Designing a minibinder for a bacterial GIY-YIG domain-containing protein

The target is a GIY-YIG domain-containing protein from bacteria.

Target sequence: MIKLNDILNIDDFSDFRIRFVLSWGNEIEQNPLERYRNDPDDPMRHYLWKGNKATGFKVGTKVIGLIRLAGDNWLLTHILEIKAVNDVPIGATLPTIDEQLNYWYNAEPMEKFTKFFGRVIVNFHNTSQNLIRRPETVIDAMEVVEILSNNFSDRDFPGYANVTITWSQLHQIISRNNREWRTALQNQKGIYLITDTHSGKQYVGSAYGEEMIWGRWQAYVLTGHGGNEALKKLSFEYIKQYFQYSILEIADGKSSDKYIFERENWWKQALLTRTFGYNMN

Starting binder: MRVYGGRYGPDDPRFERRLDRALAGYDDDPDIVLDDGDDALFEYPFPDSSDVALIRVSRAKHDDPRALDVEVTFIDRRGRLTIIELPVEARR

In silico complex, binder last:
């Protein structure tokens, strides 16, 4: 049986800790696994916090995150190095519906292990109540039961009419070169919708270039604003936090540029994005 | 220094007993090691609600070397957390 450390190959555990993350009682909305599915690169939404009294993880600690899936199965989400420990206000609210509070820890992924993030499932029966463990006490009992071909949080392509994804989700799709999404989006011209979920303002755009929607949406991931003058006034951090991407209409790759332009204008008029949104023309 | 209070836990004697049992596991669980500056972390789901407490325990900076800092994070049904720091007490 393959053990977790057979693939991690860690020789010295002295600065490592394992953080076991549970479901928070099954009935809590936005529990840790659901938070991971929605935003896998933000461990602050899952497990990296503390108050003022707890010692917590110190700078230089390397944290192995394991989120419970079912039974005794755990997803390896991250291996992070703690870079800073921030003061936090007592009574801080985790971002559930309305707000992100970025404090507790600054942590960075350890590049050596990033290929495993969200892809390794281990079986381990934890007999202790303690959810923070030293790896040397438990890691030899952790058996690899599956290595996923894609990140656990990756979403199947839902069909063009059902696309509604955040910037973070789009970033994951593109950076991991998700084949199903790429095939769907790089072969179709279309009219897309960007929604600012904070202000309610919308932007209608079209994609008909070399890689169609895929290529156009890569530009939005890379820069935030995609080259649009109205969007350049927003910070990249604002865009990362609030922007949502959808498809309004698909057109055959043989469709003329004139047809695509006419459809784009129709949607701008229908949604009033020149008046109440981000469309300048 | 007592910040523990309000709608979470302090008026429920089952919570106090559960907290005491979780902290008593400190003495009987060889997998809880605080002497090296580690935290221990426990989960307590409330029996009569959707709420959960995460209980963090660490060594306190205190004249008694057995003194513990205990920090409780209450998590409600909507995933909102409230962090409450308990008074420092020496534990057995």
């Amino acid at each position: 049986m393959i053990k977790l450390n057979d693939i991690l190959n860690i020789d010295d555990f002295s600065d490592f800790r394992i953080r076991f993350v549970l479901s928070w009682g099954n009935e809590i909305e936005q529990n840790p696994l659901e938070r991971y599915r929605n935003d896998p690169d933000d461990p602050m939404r899952h497990y990296l916090w503390k108050g003022n009294k707890a010692t917590g993880f110190k700078v230089g600690t390397k944290v192995i995150g394991l989120i419970r899936l079912a039974g005794d199965n755990w997803l390896l989400t991250h291996i992070l190095e703690i870079k800073a420990v921030n003061d936090v206000p007592i009574g801080a609210t985790l971002p559930t519906i309305d707000e992100q509070l970025n404090y507790w820890y600054n942590a960075e992924p350890m590049e050596k292990f990033t290929k495993f993030f969200g892809r390794v499932i281990v079986n381990f029966h934890n007999t202790s109540q303690n959810l923070i463990r030293r790896p040397e006490t438990v890691i030899d009992a952790m058996e690899v039961v599956e290595i996923l071909s894609n990140n656990f949080s990756d979403r199947d392509f839902p069909g063009y009419a059902n696309v509604t994804i955040t910037w973070s989700q789009l970033h994951q799709i593109i950076s991991r070169n998700n084949r199903e999404w790429r095939t769907a989006l790089q072969n179709q011209k279309g009219i897309y919708l960007i929604t600012d979920t904070h202000s309610g303002k919308q932007y209608v755009g079209s994609a008909y270039g070399e890689e169609m929607i895929w290529g156009r949406w890569q530009a939005y991931v890379l820069t935030g604003h995609g080259g649009n003058e109205a969007l350049k006034k927003l910070s990249f951090e604002y865009i990362k936090q609030y922007f949502q991407y959808s498809i309004l209409e698909i057109a055959d790759g043989k469709s003329s540029d004139k047809y695509i332009f006419e459809r784009e204008n129709w949607w701008k008029q229908a949604l009033l994005t020149r008046t109440f949104g981000y469309n300048m023309n | 220094m007592r910040v523990y209070g309000g709608r979470y836990g302090p008026d429920d004697p089952r919570f106090e007993r559960r907290l005491d049992r979780a902290l008593a596991g400190y003495d009987d669980d060889p997998d809880i090691v605080l002497d090296d500056g580690d935290d221990a972390l426990f989960e307590y789901p409330f029996p009569d609600s959707s709420d959960v407490a995460l209980i963090r325990v660490s060594r306190a900076k205190h004249d008694d070397p057995r003194a513990l800092d205990v920090e409780v994070t209450f998590i409600d049904r909507r995933g909102r957390l409230t962090i409450i720091e308990l008074p420092v007490e020496a534990r057995r």

All structures and binding changes here are a computational model's predictions, not measurements.

1. Q: Binder strand residue S58 grazes target A54 and T55, while its neighbour R59 has no lasting contact. What does S58T+R59I do? A: The variant ranks better than the start and is carried forward. T58 rests against target A54, and the binder shifts: its E43 trades target L22 for L131 and a salt bridge with R19, its Y44 hydrogen-bonds to target Q129, and packing against target I28 is lost. Threonine's extra methyl may encourage this fit, but neither replacement is tested alone.

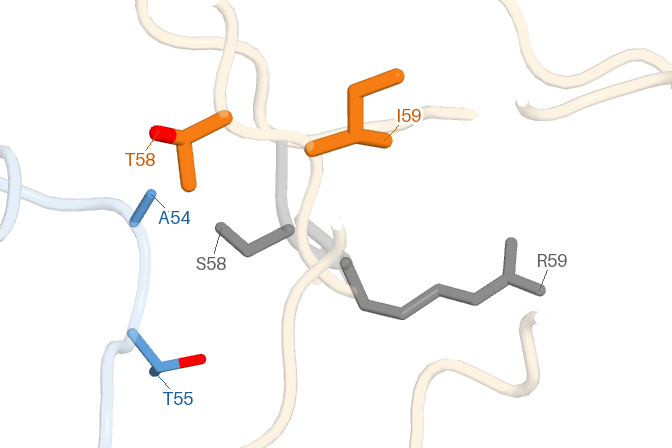
S58T+R59I near target A54 and T55, with the old binder overlaid on the new pose, old side chains gray, new ones orange and target residues blue. Each close-up shows one of several predicted models, with close polar atoms joined by dashes; the description keeps to bonds found in a majority of the models.

2. Q: Binder I32 lies against target N130, D38 forms salt bridges with target R17 and R134, E43 meets target R19 and L131, and G79 shares a backbone hydrogen bond with target L94. How does I32L+D38T+E43K+G79K fare? A: It ranks far worse than the best design so far. The model cannot place it confidently, so its contacts are unknown. Removing acids that face arginines, and making one a lysine, is a plausible cause.

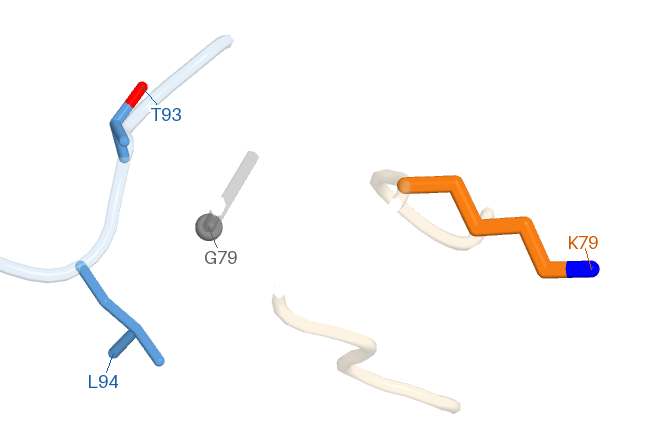
G79K overlaid on the earlier design's pose, beside target T93 and L94.

3. Q: On a binder strand, E71 lies along target G51 to A54, hydrogen-bonding to that loop's backbone, and I75 contacts target W24 and W49. What follows from E71N+I75M? A: Computed binding goes down. N71 only brushes target N52 and T55, M75 keeps just target W24, and binder E85 loses target K53. The shorter, neutral asparagine probably holds the loop less well, though methionine may contribute to the drop.

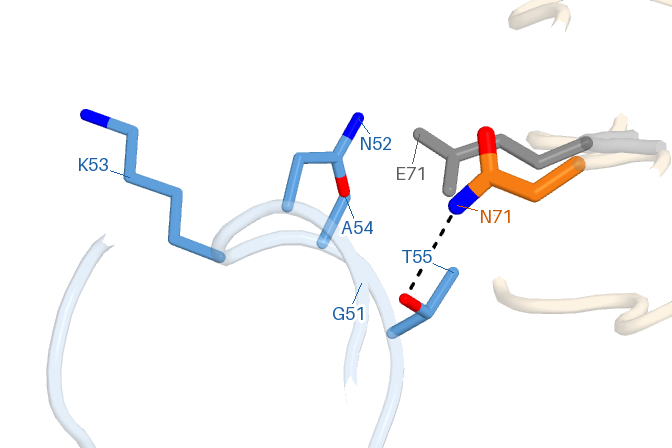
E71N beside target G51, N52, K53, A54 and T55.

4. Q: Binder loop residue D35 just reaches target R134, and strand residue L54 sits against target W24. What happens with the aromatic pair D35W+L54Y? A: Predicted binding falls sharply, and no reliable arrangement of the complex emerges. Tyrosine may be too bulky beside target W24, but its effect cannot be separated from that of the new tryptophan.

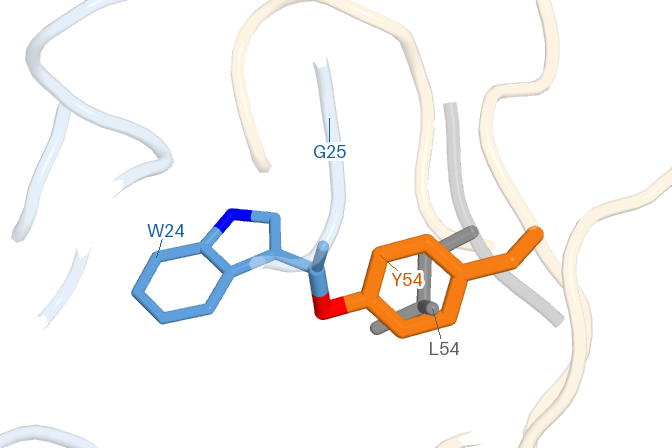
L54Y overlaid on the earlier design's pose, near target W24 and G25.

5. Q: Binder loop residue D31 forms a salt bridge with target R133, and L54 touches target W24. Where does D31Y+L54I rank? A: About level with the best design so far, which stays in place. Y31 makes no lasting contact, while I54 meets target W24 and I28. Binder E43 exchanges its salt bridge for a hydrogen bond to target W24, and binder R77 gains a backbone bond with target E29. Gains and losses may cancel.

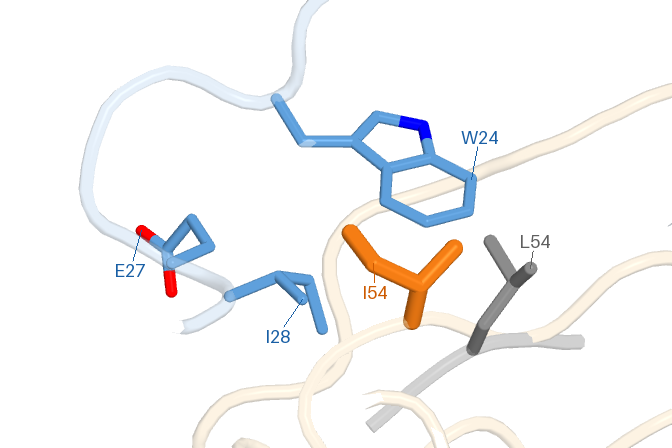
L54I with target W24, E27 and I28.

6. Q: Binder D36 skims target K58, and R56 touches and hydrogen-bonds to target W49, close to the like charge of target R19. Binder L81 contacts target L94 and W104 and bonds to target A92 through the backbone, while E85 pairs with target K53. What about D36E+R56S+L81H+E85R? A: This variant ranks far worse. E36, S56 and R85 have no stable partners, and H81 retains only target L94. Lost packing and a positive charge near target K53 could both matter.

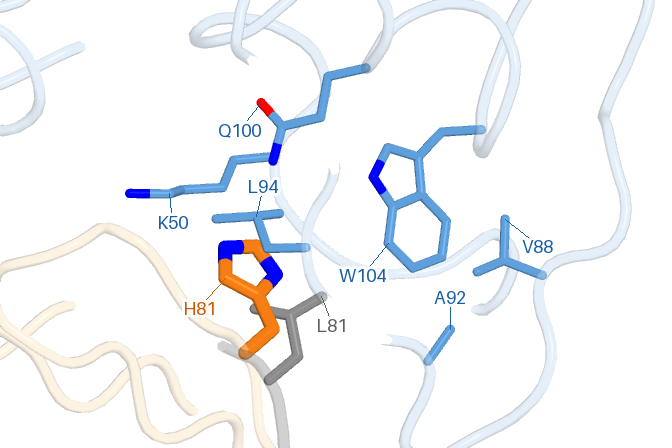
L81H with target residues including A92, L94 and W104.

7. Q: Binder F46 sits in a loop without persistent target contact. Does F46L make a difference? A: Computed binding goes up, and this becomes the best design so far. L46 has no regular partner either, and binder E85 loses its salt bridge with target K53, so the contacts do not explain the gain.

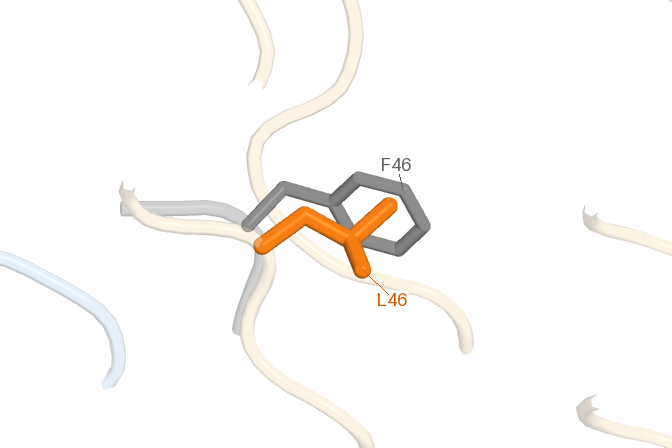
F46L, with no target residue close enough to draw.

8. Q: Binder strand residue L41 nestles against target R19, L131 and I132, its backbone bonding to target N130 and L131. Binder R56 touches target W49, L81 touches target L94, and R78 has no fixed partner. What does L41E+R56Q+R78Q+L81A do? A: It is predicted to diminish binding greatly. E41 keeps the backbone bonds and gains a salt bridge with target R19, but packs only against target I132. Q56 and A81 keep their packing partners, and Q78 stays free. A new charge pair may be poor compensation for the leucines' nonpolar surface.

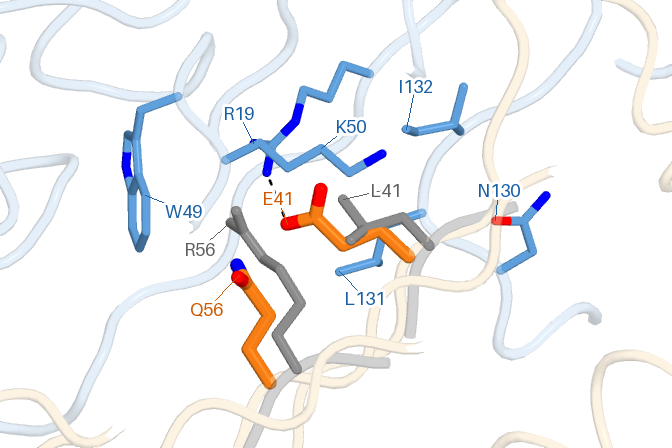
L41E+R56Q with target R19, W49, K50, N130, L131 and I132.

9. Q: Binder loop residue D38 pairs with target R17 and R134. Binder R21 lightly touches target Q129, as G37 does target G56 and K58, and A40 target N130. How does R21N+G37E+D38W+A40Q compare? A: It ranks far below the best design so far. N21 and W38 make no lasting contact, although E37 forms a salt bridge with target R17 and Q40 hydrogen-bonds to target N130. These gains may not replace an acid positioned to reach both arginines.

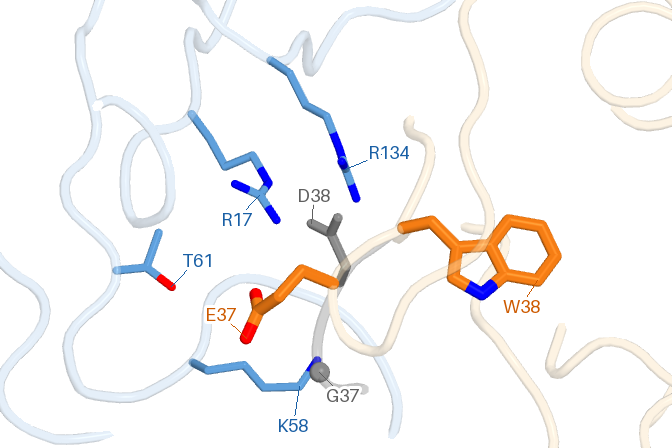
G37E+D38W near target R17, K58, T61 and R134.

10. Q: Binder D69 currently has no consistent partner, and strand residue L81 leans on target L94. What comes of D69S+L81P? A: Computed binding drops steeply, and the binder's placement is uncertain. Proline lacks a backbone amide hydrogen and often distorts strands, making it the likelier cause, though it is not tested alone.

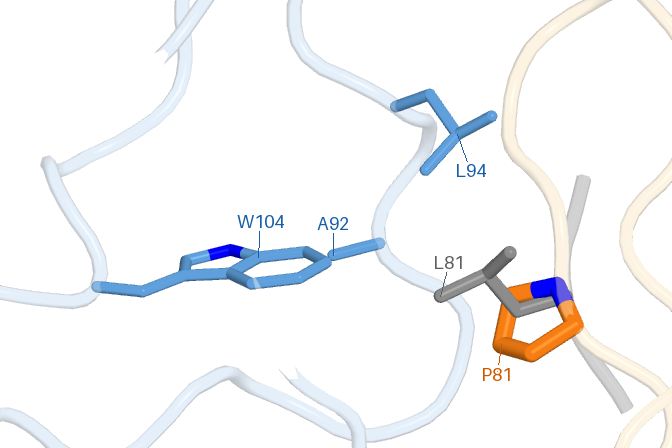
L81P overlaid on the earlier design's pose, near target A92, L94 and W104.

11. Q: In the best design so far, binder strand residue T58 no longer holds a steady contact. What is the effect of T58I? A: The variant ranks far worse. I58 does touch target A54, so the contacts offer no clear explanation. The site may suit a small hydroxyl-bearing side chain better than a larger nonpolar one.

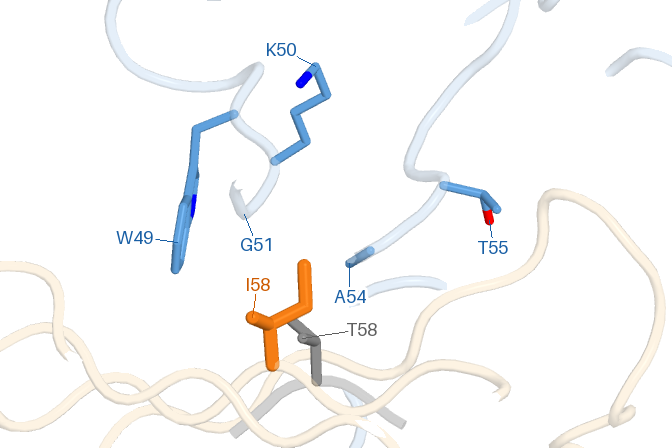
T58I beside target W49, K50, G51, A54 and T55.

12. Q: Binder strand residue A53 rests on target W24. How does the longer, charged side chain of A53K fare? A: Predicted binding is essentially unchanged, and the replacement is not kept. K53 still meets target W24, perhaps through its hydrocarbon stem. Binder I83 gains target N52, while binder D31 and F42 lose target T137 and N130, respectively.

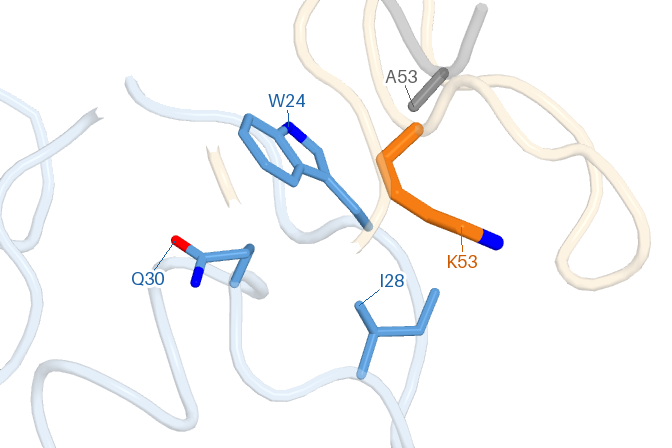
A53K with target W24, I28 and Q30.

13. Q: Binder D31 pairs with target R133 and touches target T137, while G79 grazes target I97. What happens with D31E+G79L? A: Computed binding goes down sharply, with no dependable structure of the complex to inspect. Since position 31 accepts tyrosine in variant 5, crowding or backbone strain from replacing glycine seems more likely, but this is unproven.

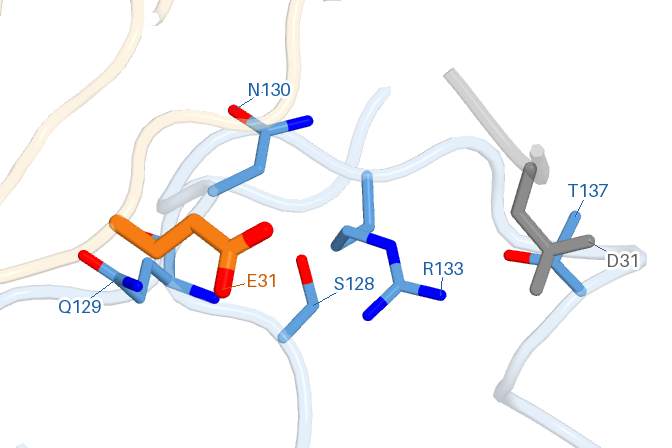
D31E overlaid on the earlier design's pose, near target S128, Q129, N130, R133 and T137.

14. Q: Binder R2 has no regular partner, D31 contacts target R133 and T137, loop residue D39 hydrogen-bonds to the backbone of target G56, and Y44 brushes target Q129. Where does R2T+D31S+D39E+Y44F rank? A: It ranks better, and all these replacements are kept. E39 preserves its bond and also lies against target T55, G56 and I132, and S31 hydrogen-bonds to target R133. T2 and F44 behave like their predecessors, while binder L81 regains its backbone bond with target A92. Glutamate's longer reach may help, though the credit cannot be assigned to it alone.

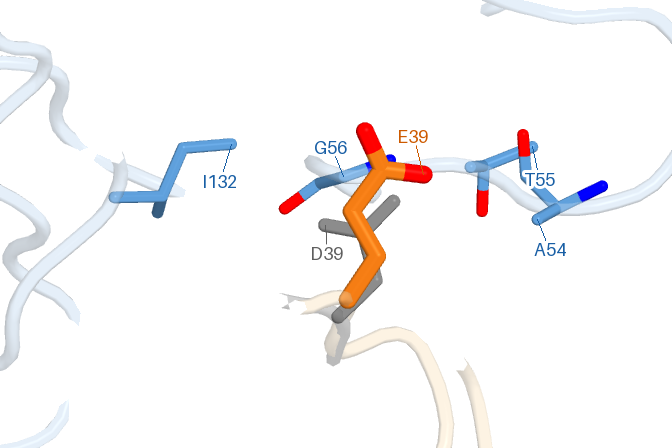
D39E among target A54, T55, G56 and I132.

15. Q: Binder I32 touches target N130, E39 meets target T55, G56 and I132, L54 contacts target W24, and D69 now pairs with target K53. What does I32L+E39R+L54F+D69N do? A: It is predicted to diminish binding severely, and the model finds no convincing placement. Charge reversal at binder position 39, a lost salt bridge at 69 and a bulky ring at 54 are all possible causes.

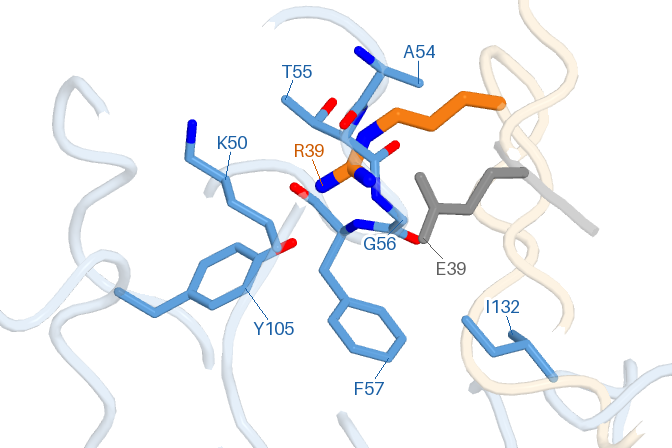
E39R overlaid on the earlier design's pose, with target residues including K50, T55, G56 and I132.

The best design overall is variant 14, which carries R2T+D31S+D39E+Y44F+F46L+S58T+R59I. It ranks far better than the start, and its interface is predicted with confidence.

Final binder: MTVYGGRYGPDDPRFERRLDRALAGYDDDPSIVLDDGDEALFEFPLPDSSDVALIRVTIAKHDDPRALDVEVTFIDRRGRLTIIELPVEARR

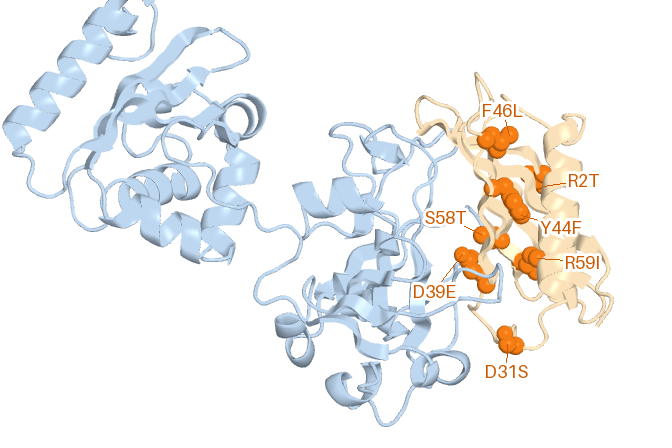
The whole final complex, with the target pale blue, the binder pale orange and side chains that differ from the start as orange spheres.

The predictions favor a binder that offers acids to this target's basic residues and exposed loop backbone. Binder D38 bridges target R17 and R134, while binder D35, E43 and D69 pair with target R134, R19 and K53, respectively. Glutamates at binder positions 39 and 71 reach the backbone of the target loop from N52 to G56. Binder position 31 need not be acidic, since serine can hydrogen-bond to target R133.

They also favor aliphatic side chains on the binder's strands: L41 against target L131 and I132, leucine or isoleucine at 54 and isoleucine at 75 against target W24, and L81 against target L94 and W104. Backbone hydrogen bonds at binder positions 41, 79 and 81 support this packing. Leucine is preferred to phenylalanine at binder position 46, despite having no lasting contact.

The clearest thing to avoid in the binder is isoleucine in place of T58. Evidence from combined replacements also argues against removing or reversing the acids at 38, 39, 43, 71 and 85, putting an aromatic ring at 54 or a charge at 41, enlarging G79, and exchanging L81 for histidine, alanine or proline.